# Tuning a nanobody against a VacJ-like lipoprotein

The target was a VacJ-like lipoprotein from Verrucomicrobiota.

Target sequence: MKIQQLYRILFLATTVTSVAIAQDDAIDLDDLFADEFEEQSTVTINDPLEKYNRAIFKFNDSVYTSLVKPVARTYSNVMPDRVERGIENVFKNLKYPSRLVGNILQGRFGQAGKETGKFALNTTVGIGGIFRPSDDFEGLQTHDEDVGQAFARWGFGHGFYLVLPFTGPTSLRDFVGDFVDDAVEPINEPWSQIEDDTDRLILRVIEITNRLPAIMELYDSMRRSAIDPYSSVRDAYAQRRARQVAQ

Starting nanobody, numbered sequentially along the chain: QVQLQESGGGLVQAGGSLRLSCAAAGRTYGIYAIGWFRQAPGKEREFVGTMNLDSGGTYYADSVKGRFIISRDNAKNTVYLQMNSLKPEDTAVYYCAARAEDKYYPIEATYWGQGTQVTVSS

The two are predicted to dock like this:
């Protein structure tokens, strides 16, 4: 018997959306995991604003090509990998309050405790987060949580797909969640102990620039392989958020 | 750029064991899963197994379940496929693949290795 209804489990597991051409009559979970590696997705998001979203995506792609890519290439060539990782770790450590709030709002108090332990260890032994000694402890491993995931656990769907200028894909649910996440970030007002607006801007520029080499590598790969880059990114967004919520 | 290199392939007798390695070199941004695939001559590429690098969880195709074990060494950026109780039908070119995502922008990509030949003689 063909188990076609098992493909509906794809809503429940983000790792099972890739398509592999099965050579036998059965559809099973190994085909679903193989589909993920082939970048096939059955997870979808409502896109009633597609015309607007495509226009903004095209604008963002032009910004990428004209500005983001040259900056990312230069930064990657100058900056050692270890320094890039150290900077990334510090900013991840600074975002602990957002992860804590996300876990608490989902009722995941065990995970909240693990996040707190990671923060304490990485801040002290890890020298403000430059190093992450917590990664060596299996009992402290967590998945990153945010407010949008809490909304999803409360039963809120995405609403609709939205592409923002410069920042890119989001949904109504996740946009509102991101606003709350930003409000608890230590660099932002009112929590910031950094009094100079110029210094906060410099920290944001450093954070964003440090992310660009990873984005460049993956974005270029997607542009080379995708028939329709817009729908590829939209479907990846939907699949990723579904996976993050299920975790 | 992520570069995957398989090694450890070769010729082995049926019932024997072989351990494949998949080493990642270069900038390893956002790799969250490693998969093993194989392709026998004249056949489509077949899923073998996967490991989620965040949780450590593994999943295997039914044809290899109980015989193959995926493990990792984070210090060396290396994932292993231990193949036990090998059968002649396990003869194929074995590929490792890495699934990568960006933490902030929702893009994902798959990186493939070059493959290593495994031949199981009867």
């Amino acid at each position: 018997m063909k188990i076609q209804q098992l493909y509906r489990i794809l809503f429940l597991a983000t790792t099972v959306t890739s398509v592999a051409i099965a050579q036998d009559d059965a559809i099973d979970l190994d085909d679903l995991f193989a589909d993920e590696f082939e970048e096939q997705s059955t997870v979808t998001i409502n896109d009633p604003l597609e015309k607007y979203n495509r226009a903004i995506f095209k604008f963002n792609d032009s910004v990428y090509t004209s500005l983001v890519k040259p900056v990312a290439r230069t930064y990657s060539n100058v900056m050692p990998d270890r320094v890039e990782r150290g900077i990334e770790n510090v900013f991840k450590n600074l975002k602990y309050p957002s992860r804590l709030v996300g876990n608490i709002l989902q009722g995941r108090f065990g995970q909240a405790g693990k996040e707190t332990g990671k923060f304490a260890l990485n801040t002290t032994v890890g020298i403000g987060g430059i190093f992450r000694p917590s990664d060596d402890f299996e009992g402290l491993q967590t998945h990153d949580e945010d407010v949008g995931q809490a909304f999803a656990r409360w039963g809120f769907g995405h609403g609709f797909y939205l592409v923002l200028p410069f920042t890119g894909p989001t949904s109504l649910r996740d946009f509102v969640g991101d606003f709350v996440d930003d409000a608890v970030e230590p660099i932002n007002e009112p929590w910031s102990q950094i009094e100079d607006d110029t210094d906060r801007l410099i920290l944001r520029v450093i954070e964003i620039t440090n992310r660009l080499p990873a984005i460049m590598e993956l974005y270029d790969s997607m542009r080379r392989s995708a028939i329709d880059p817009y729908s590829s990114v939209r479907d990846a967004y939907a699949q990723r958020r579904a996976r993050q919520v299920a975790q | 750029q992520v570069q995957l290199q398989e090694s450890g392939g070769g010729l082995v007798q049926a019932g024997g064991s072989l351990r494949l390695s998949c080493a990642a070199a270069g900038r390893t941004y956002g790799i969250y899963a490693i998969g093993w695939f194989r392709q026998a001559p004249g056949k489509e590429r077949e899923f073998v197994g996967t490991m989620n690098l965040d949780s450590g969880g593994t999943y295997y195709a039914d044809s290899v379940k109980g015989r193959f074990i995926i493990s990792r060494d984070n210090a060396k950026n290396t994932v292993y496929l231990q193949m036990n109780s090998l059968k002649p039908e396990d003869t194929a070119v074995y590929y490792c693949a890495a699934r990568a995502e960006d933490k902030y922008y929702p893009i994902e990509a798959t990186y493939w290795g070059q493959g290593t030949q495994v031949t199981v003689s009867s």

Every structure and binding outcome here was computed, and none was measured.

## CDR2 and the charged part of CDR3

The first mutant carried S55->G in the binder's CDR2, where the serine had no steady contact with the target. With this replacement, predicted binding went down, and the starting design remained the template. The mutant could not be placed on the target with confidence. Glycine may have made the loop too flexible, but no lost contact explained the result.

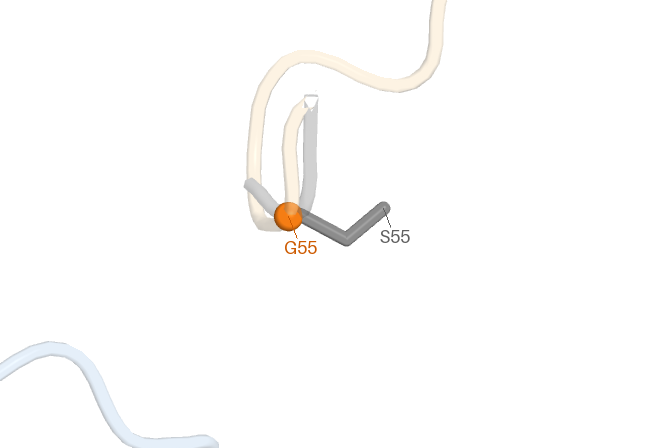
S55->G overlaid on the earlier design's pose, with the old side chain gray and the new one orange; target residues are blue in these close-ups, but none is near enough to appear here. Dashes in these pictures mark polar contacts in a single prediction; the discussion ignores those that don't recur across predictions.

E101->F changed a CDR3 glutamate that formed salt bridges with the target's R240 and R243. In this variant, the modelled interaction was weakened, and the replacement was dropped. Again, no reliable pose emerged. A phenyl ring cannot balance the charge of those arginines, which suggests that the acid helped hold the loop in place.

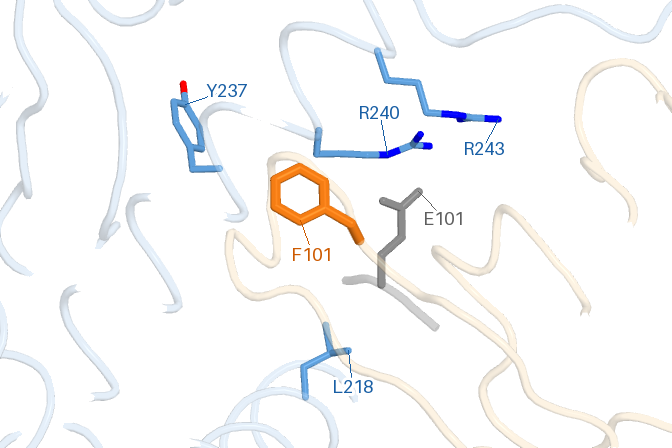
E101->F with the target's L218, Y237, R240 and R243.

## CDR1 beside the target's A214

G30->F put a large aromatic side chain at a CDR1 position that had no consistent contact. Predicted affinity improved, and this mutant became the template. F30 rested against the target's A214, and the pose shifted. The binder's R27 gained a salt bridge to the target's E217 and a contact with P213, while giving up some contact with S76 and D81. The ring probably covered nonpolar surface that glycine had left open, although the repositioning may also have contributed.

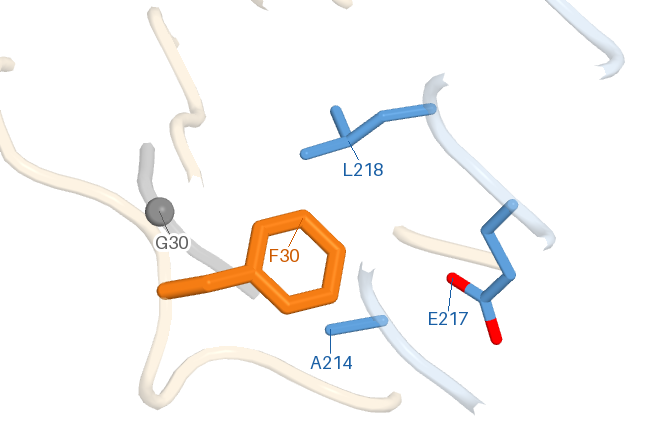
G30->F with the target's A214, E217 and L218.

## Around the target's F33, H143 and R240

N52->D altered a CDR2 asparagine that only grazed the target's H143 and Q247. Computed binding went up, so D52 joined F30 in the template. The aspartate hydrogen-bonded to both residues and lay against the target's F33, as the binder's A33 now did too. Aspartate is about the size of asparagine but is a stronger hydrogen-bond acceptor, which may explain the better fit. Elsewhere, the binder's E108 lost a salt bridge to the target's R243.

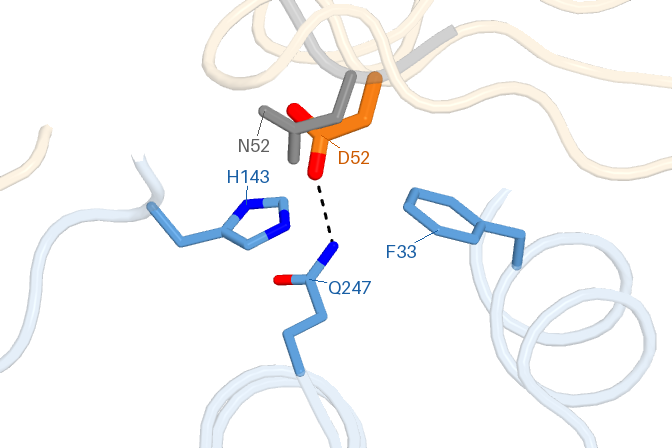
N52->D with the target's F33, H143 and Q247.

E108->D shortened that CDR3 acid, which lay along the target's R240 and formed a salt bridge with it. The interaction was predicted to be weaker, and E108 stayed. D108 paired with both R240 and R243, but the pose moved. The binder's R27 lost its salt bridge to the target's D81, and its Y32 lost a hydrogen bond to E36. The shorter side chain may have bought its local pairing at the expense of CDR1.

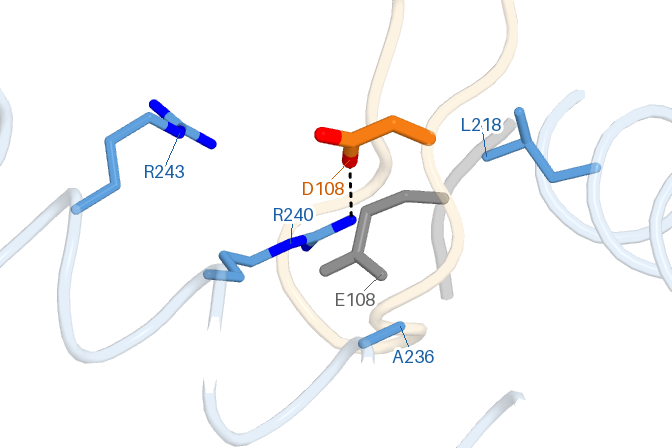
E108->D with the target's L218, A236, R240 and R243.

A33->V enlarged a CDR1 alanine nestled against the target's F33 and F37. Modelled affinity was compromised, and the template kept its alanine. Valine made no lasting contact, and the binder's F37, F47 and T50 lost contacts with the target's E38, D30 and F37, respectively. The branched side chain was probably too bulky to let this helix sit close.

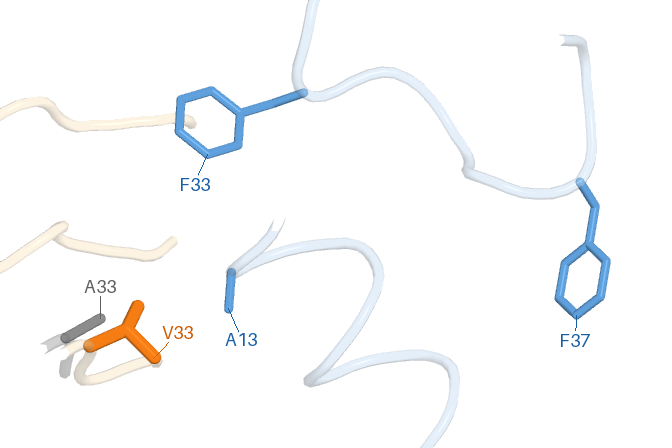
A33->V with the target's A13, F33 and F37.

D52->R reversed the charge of the binder residue that touched the target's F33 and hydrogen-bonded to H143 and Q247. Predicted binding fell, so D52 was retained. Arginine still touched F33 and formed a salt bridge with the target's E36, but the hydrogen bonds to H143 and Q247 disappeared, as did the one from the binder's Y32 to E36. Taken with the asparagine result, this suggested that the site suited a short, strong acceptor.

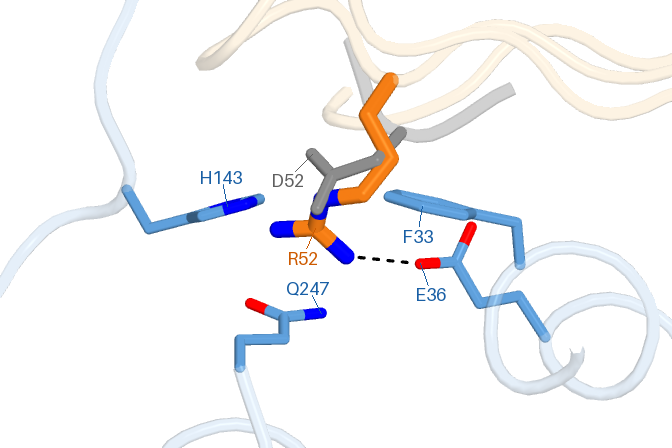
D52->R with the target's F33, E36, H143 and Q247.

## The hydrophobic patches

I107->F replaced a CDR3 isoleucine that sat against the target's L218, Y219 and M222. The modelled interaction was preserved at about the same level, and the template did not change. Phenylalanine kept those partners and also reached the target's Y64, I215 and V233, while the binder's Y105 traded G168 for Y64. The patch apparently had room for either hydrophobic side chain, and the wider reach brought no clear benefit.

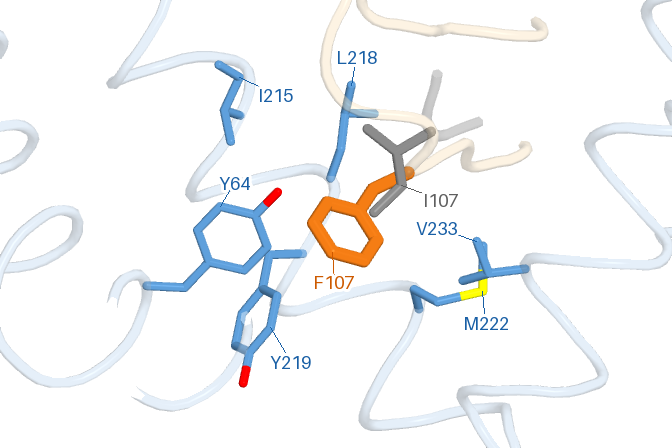
I107->F with the target's Y64, I215, L218, Y219, M222 and V233.

T50->M lengthened a CDR2 residue in contact with the target's F33 and F37. Predicted affinity was essentially unaltered, and T50 stayed. Methionine touched the same rings, but the binder's A33 and D52 lost contact with the target's F33. E108 regained its bridge to the target's R243 while coming close to the like-charged E36. These gains and losses may have roughly cancelled.

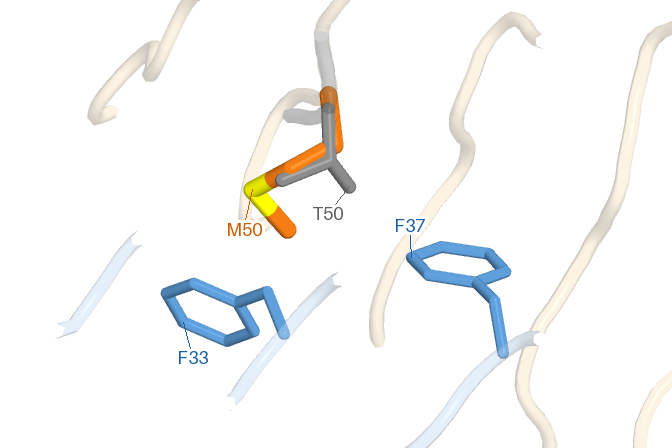
T50->M with the target's F33 and F37.

## Facing the target's E36, H143 and F37

Y32->K swapped a CDR1 tyrosine that hydrogen-bonded to the target's E36 and leaned on R243. Computed binding went down, and the replacement was discarded. Although lysine could in principle pair with E36, it found no stable partner. The binder's R45 also lost a salt bridge to the target's E38. Tyrosine probably suited this mixed-charge spot because it could engage the acid and the arginine without being repelled by either.

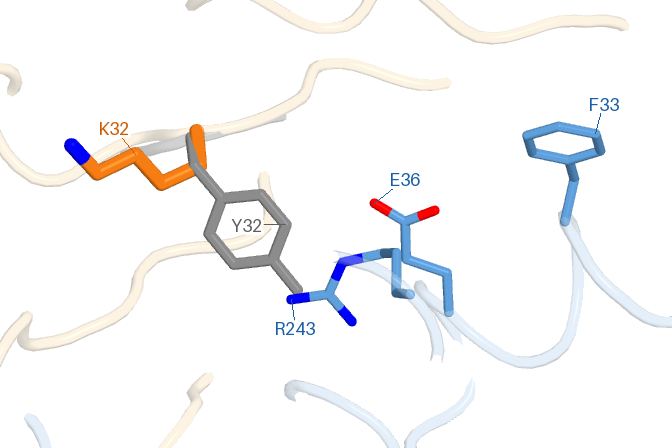
Y32->K with the target's F33, E36 and R243.

S55->P revisited a binder serine that, in the current template, touched the target's T142 and H143 and hydrogen-bonded to H143. In this variant, the predicted interaction was weakened, so serine stayed. Proline lay against Q141, T142 and H143 but made no hydrogen bond, and the binder's D52 lost its own bond to H143. Both glycine and proline remove the hydroxyl and change the backbone's preferences, so serine may have supported the loop's shape as well as its polar contacts.

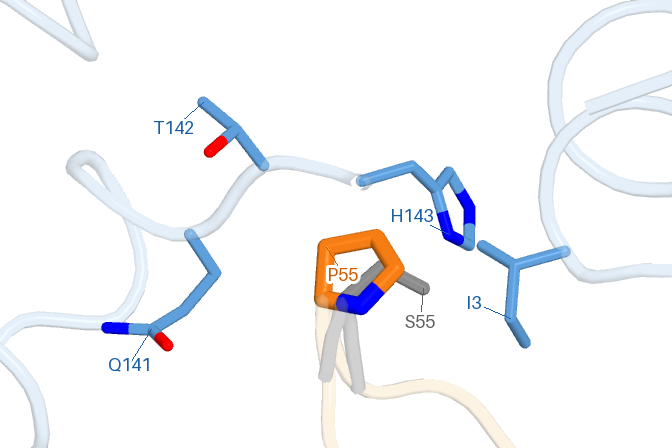
S55->P with the target's I3, Q141, T142 and H143.

G35->S added a small side chain at a CDR1 position that only brushed the target's F37. Modelled affinity declined, and glycine was kept. Serine made firmer contact with that ring, but the binder's T50 lost its contact with it, and Y59 came away from the target's D30. Even a small polar group seemed to crowd the space the ring occupied.

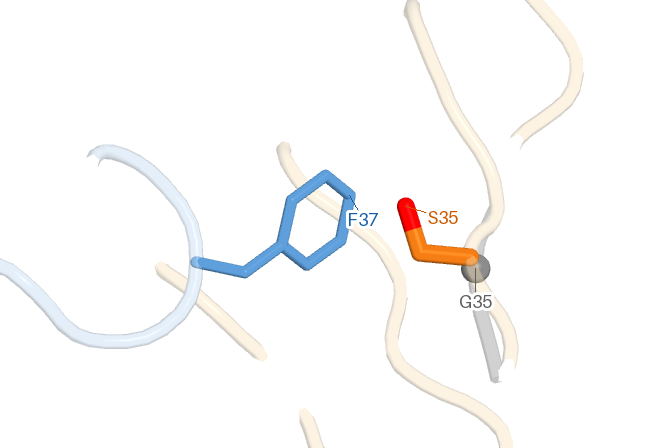
G35->S with the target's F37.

A98->M enlarged an alanine at the base of CDR3 that also had only a faint contact with the target's F37. Predicted binding dropped sharply, and the mutant was set aside. Methionine made no steady contact of its own. The binder's A33 and T50 both lost the target's F37, and D52 lost F33. The long side chain likely distorted the surface that cradled these rings.

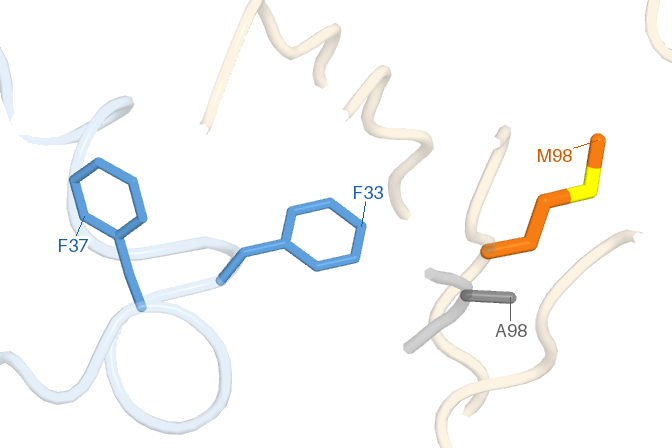
A98->M with the target's F33 and F37.

## The edges of the interface

Y111->K changed a tyrosine at the end of CDR3 that skimmed the target's E217 and L218. The interaction was predicted to be stronger, and K111 entered the template alongside F30 and D52. Lysine itself had no steady partner. Instead, the backbone of the binder's V2 regained a hydrogen bond to the target's E217, and Y105 reached F166. Removing the ring may have let the nanobody settle, or the positive charge may have favored nearby E217, but the contacts did not establish the cause.

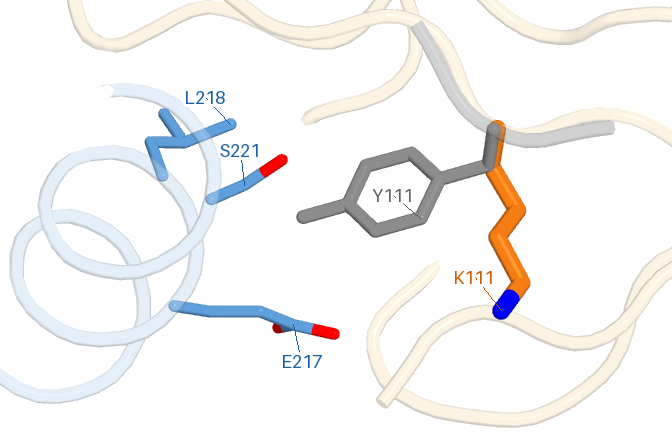
Y111->K with the target's E217, L218 and S221.

Y59->K replaced a CDR2 tyrosine that lay across the target's L29, D30 and F33 and hydrogen-bonded to Q247. Computed affinity was severely compromised, and Y59 was retained. The pose shifted, with lysine forming a salt bridge to the target's E39 and a hydrogen bond to the backbone of E36. The binder's Y32 lost its bond to E36, and its framework F37 moved from the target's F37 and E38 to L32 and F33. The tyrosine ring had probably kept this helix in register, a job the new charge pair could not do.

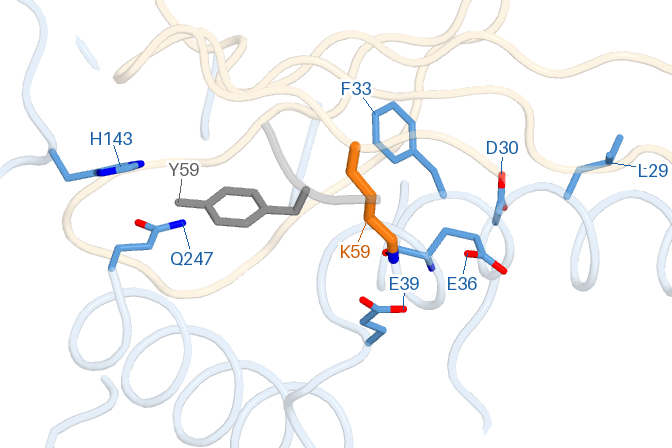
Y59->K with the target's L29, D30, F33, E36, E39, H143 and Q247.

## The whole interface

The best design combined G30->F, N52->D and Y111->K. Its predicted binding was far better than that of the starting nanobody, and its interface was modelled with confidence.

Final sequence: QVQLQESGGGLVQAGGSLRLSCAAAGRTYFIYAIGWFRQAPGKEREFVGTMDLDSGGTYYADSVKGRFIISRDNAKNTVYLQMNSLKPEDTAVYYCAARAEDKYYPIEATKWGQGTQVTVSS

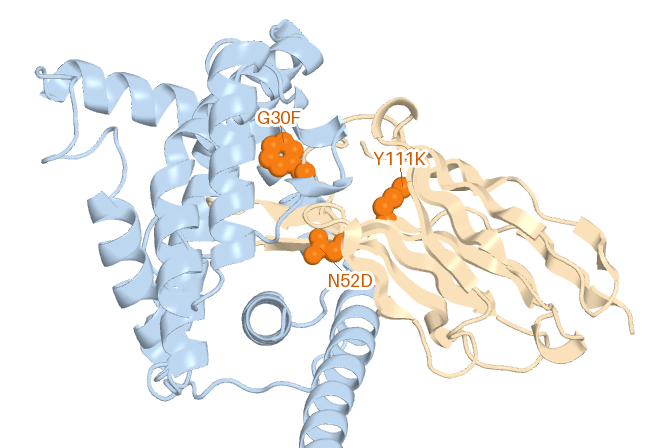
The final complex, with the target pale blue, the binder pale orange and the side chains that differ from the start shown as orange spheres.

## What this target wants

The predictions favor a close fit around the target's F33 and F37. On the binder, that means small residues at A33, G35 and A98, with Y59 lying across the same helix. Position 50 tolerates either threonine or methionine.

They also favor hydrophobic cover near the target's A214, L218 and Y219, supplied by the binder's F30 and by isoleucine or phenylalanine at 107. Among the binder's polar contacts, they favor D52 and S55 facing H143, Y32 between E36 and R243, and glutamates at 101 and 108 beside R240. At the peripheral position 111, they prefer lysine to tyrosine.

The models argue against enlarging the binder's small residues near the target's F37, putting glycine or proline at 55, removing the acid at 101, or trading the well-seated tyrosines at 32 and 59 for lysine. A new salt bridge is no guarantee either: D108, R52 and K59 each made one, yet each lost contacts elsewhere and was predicted to bind less well.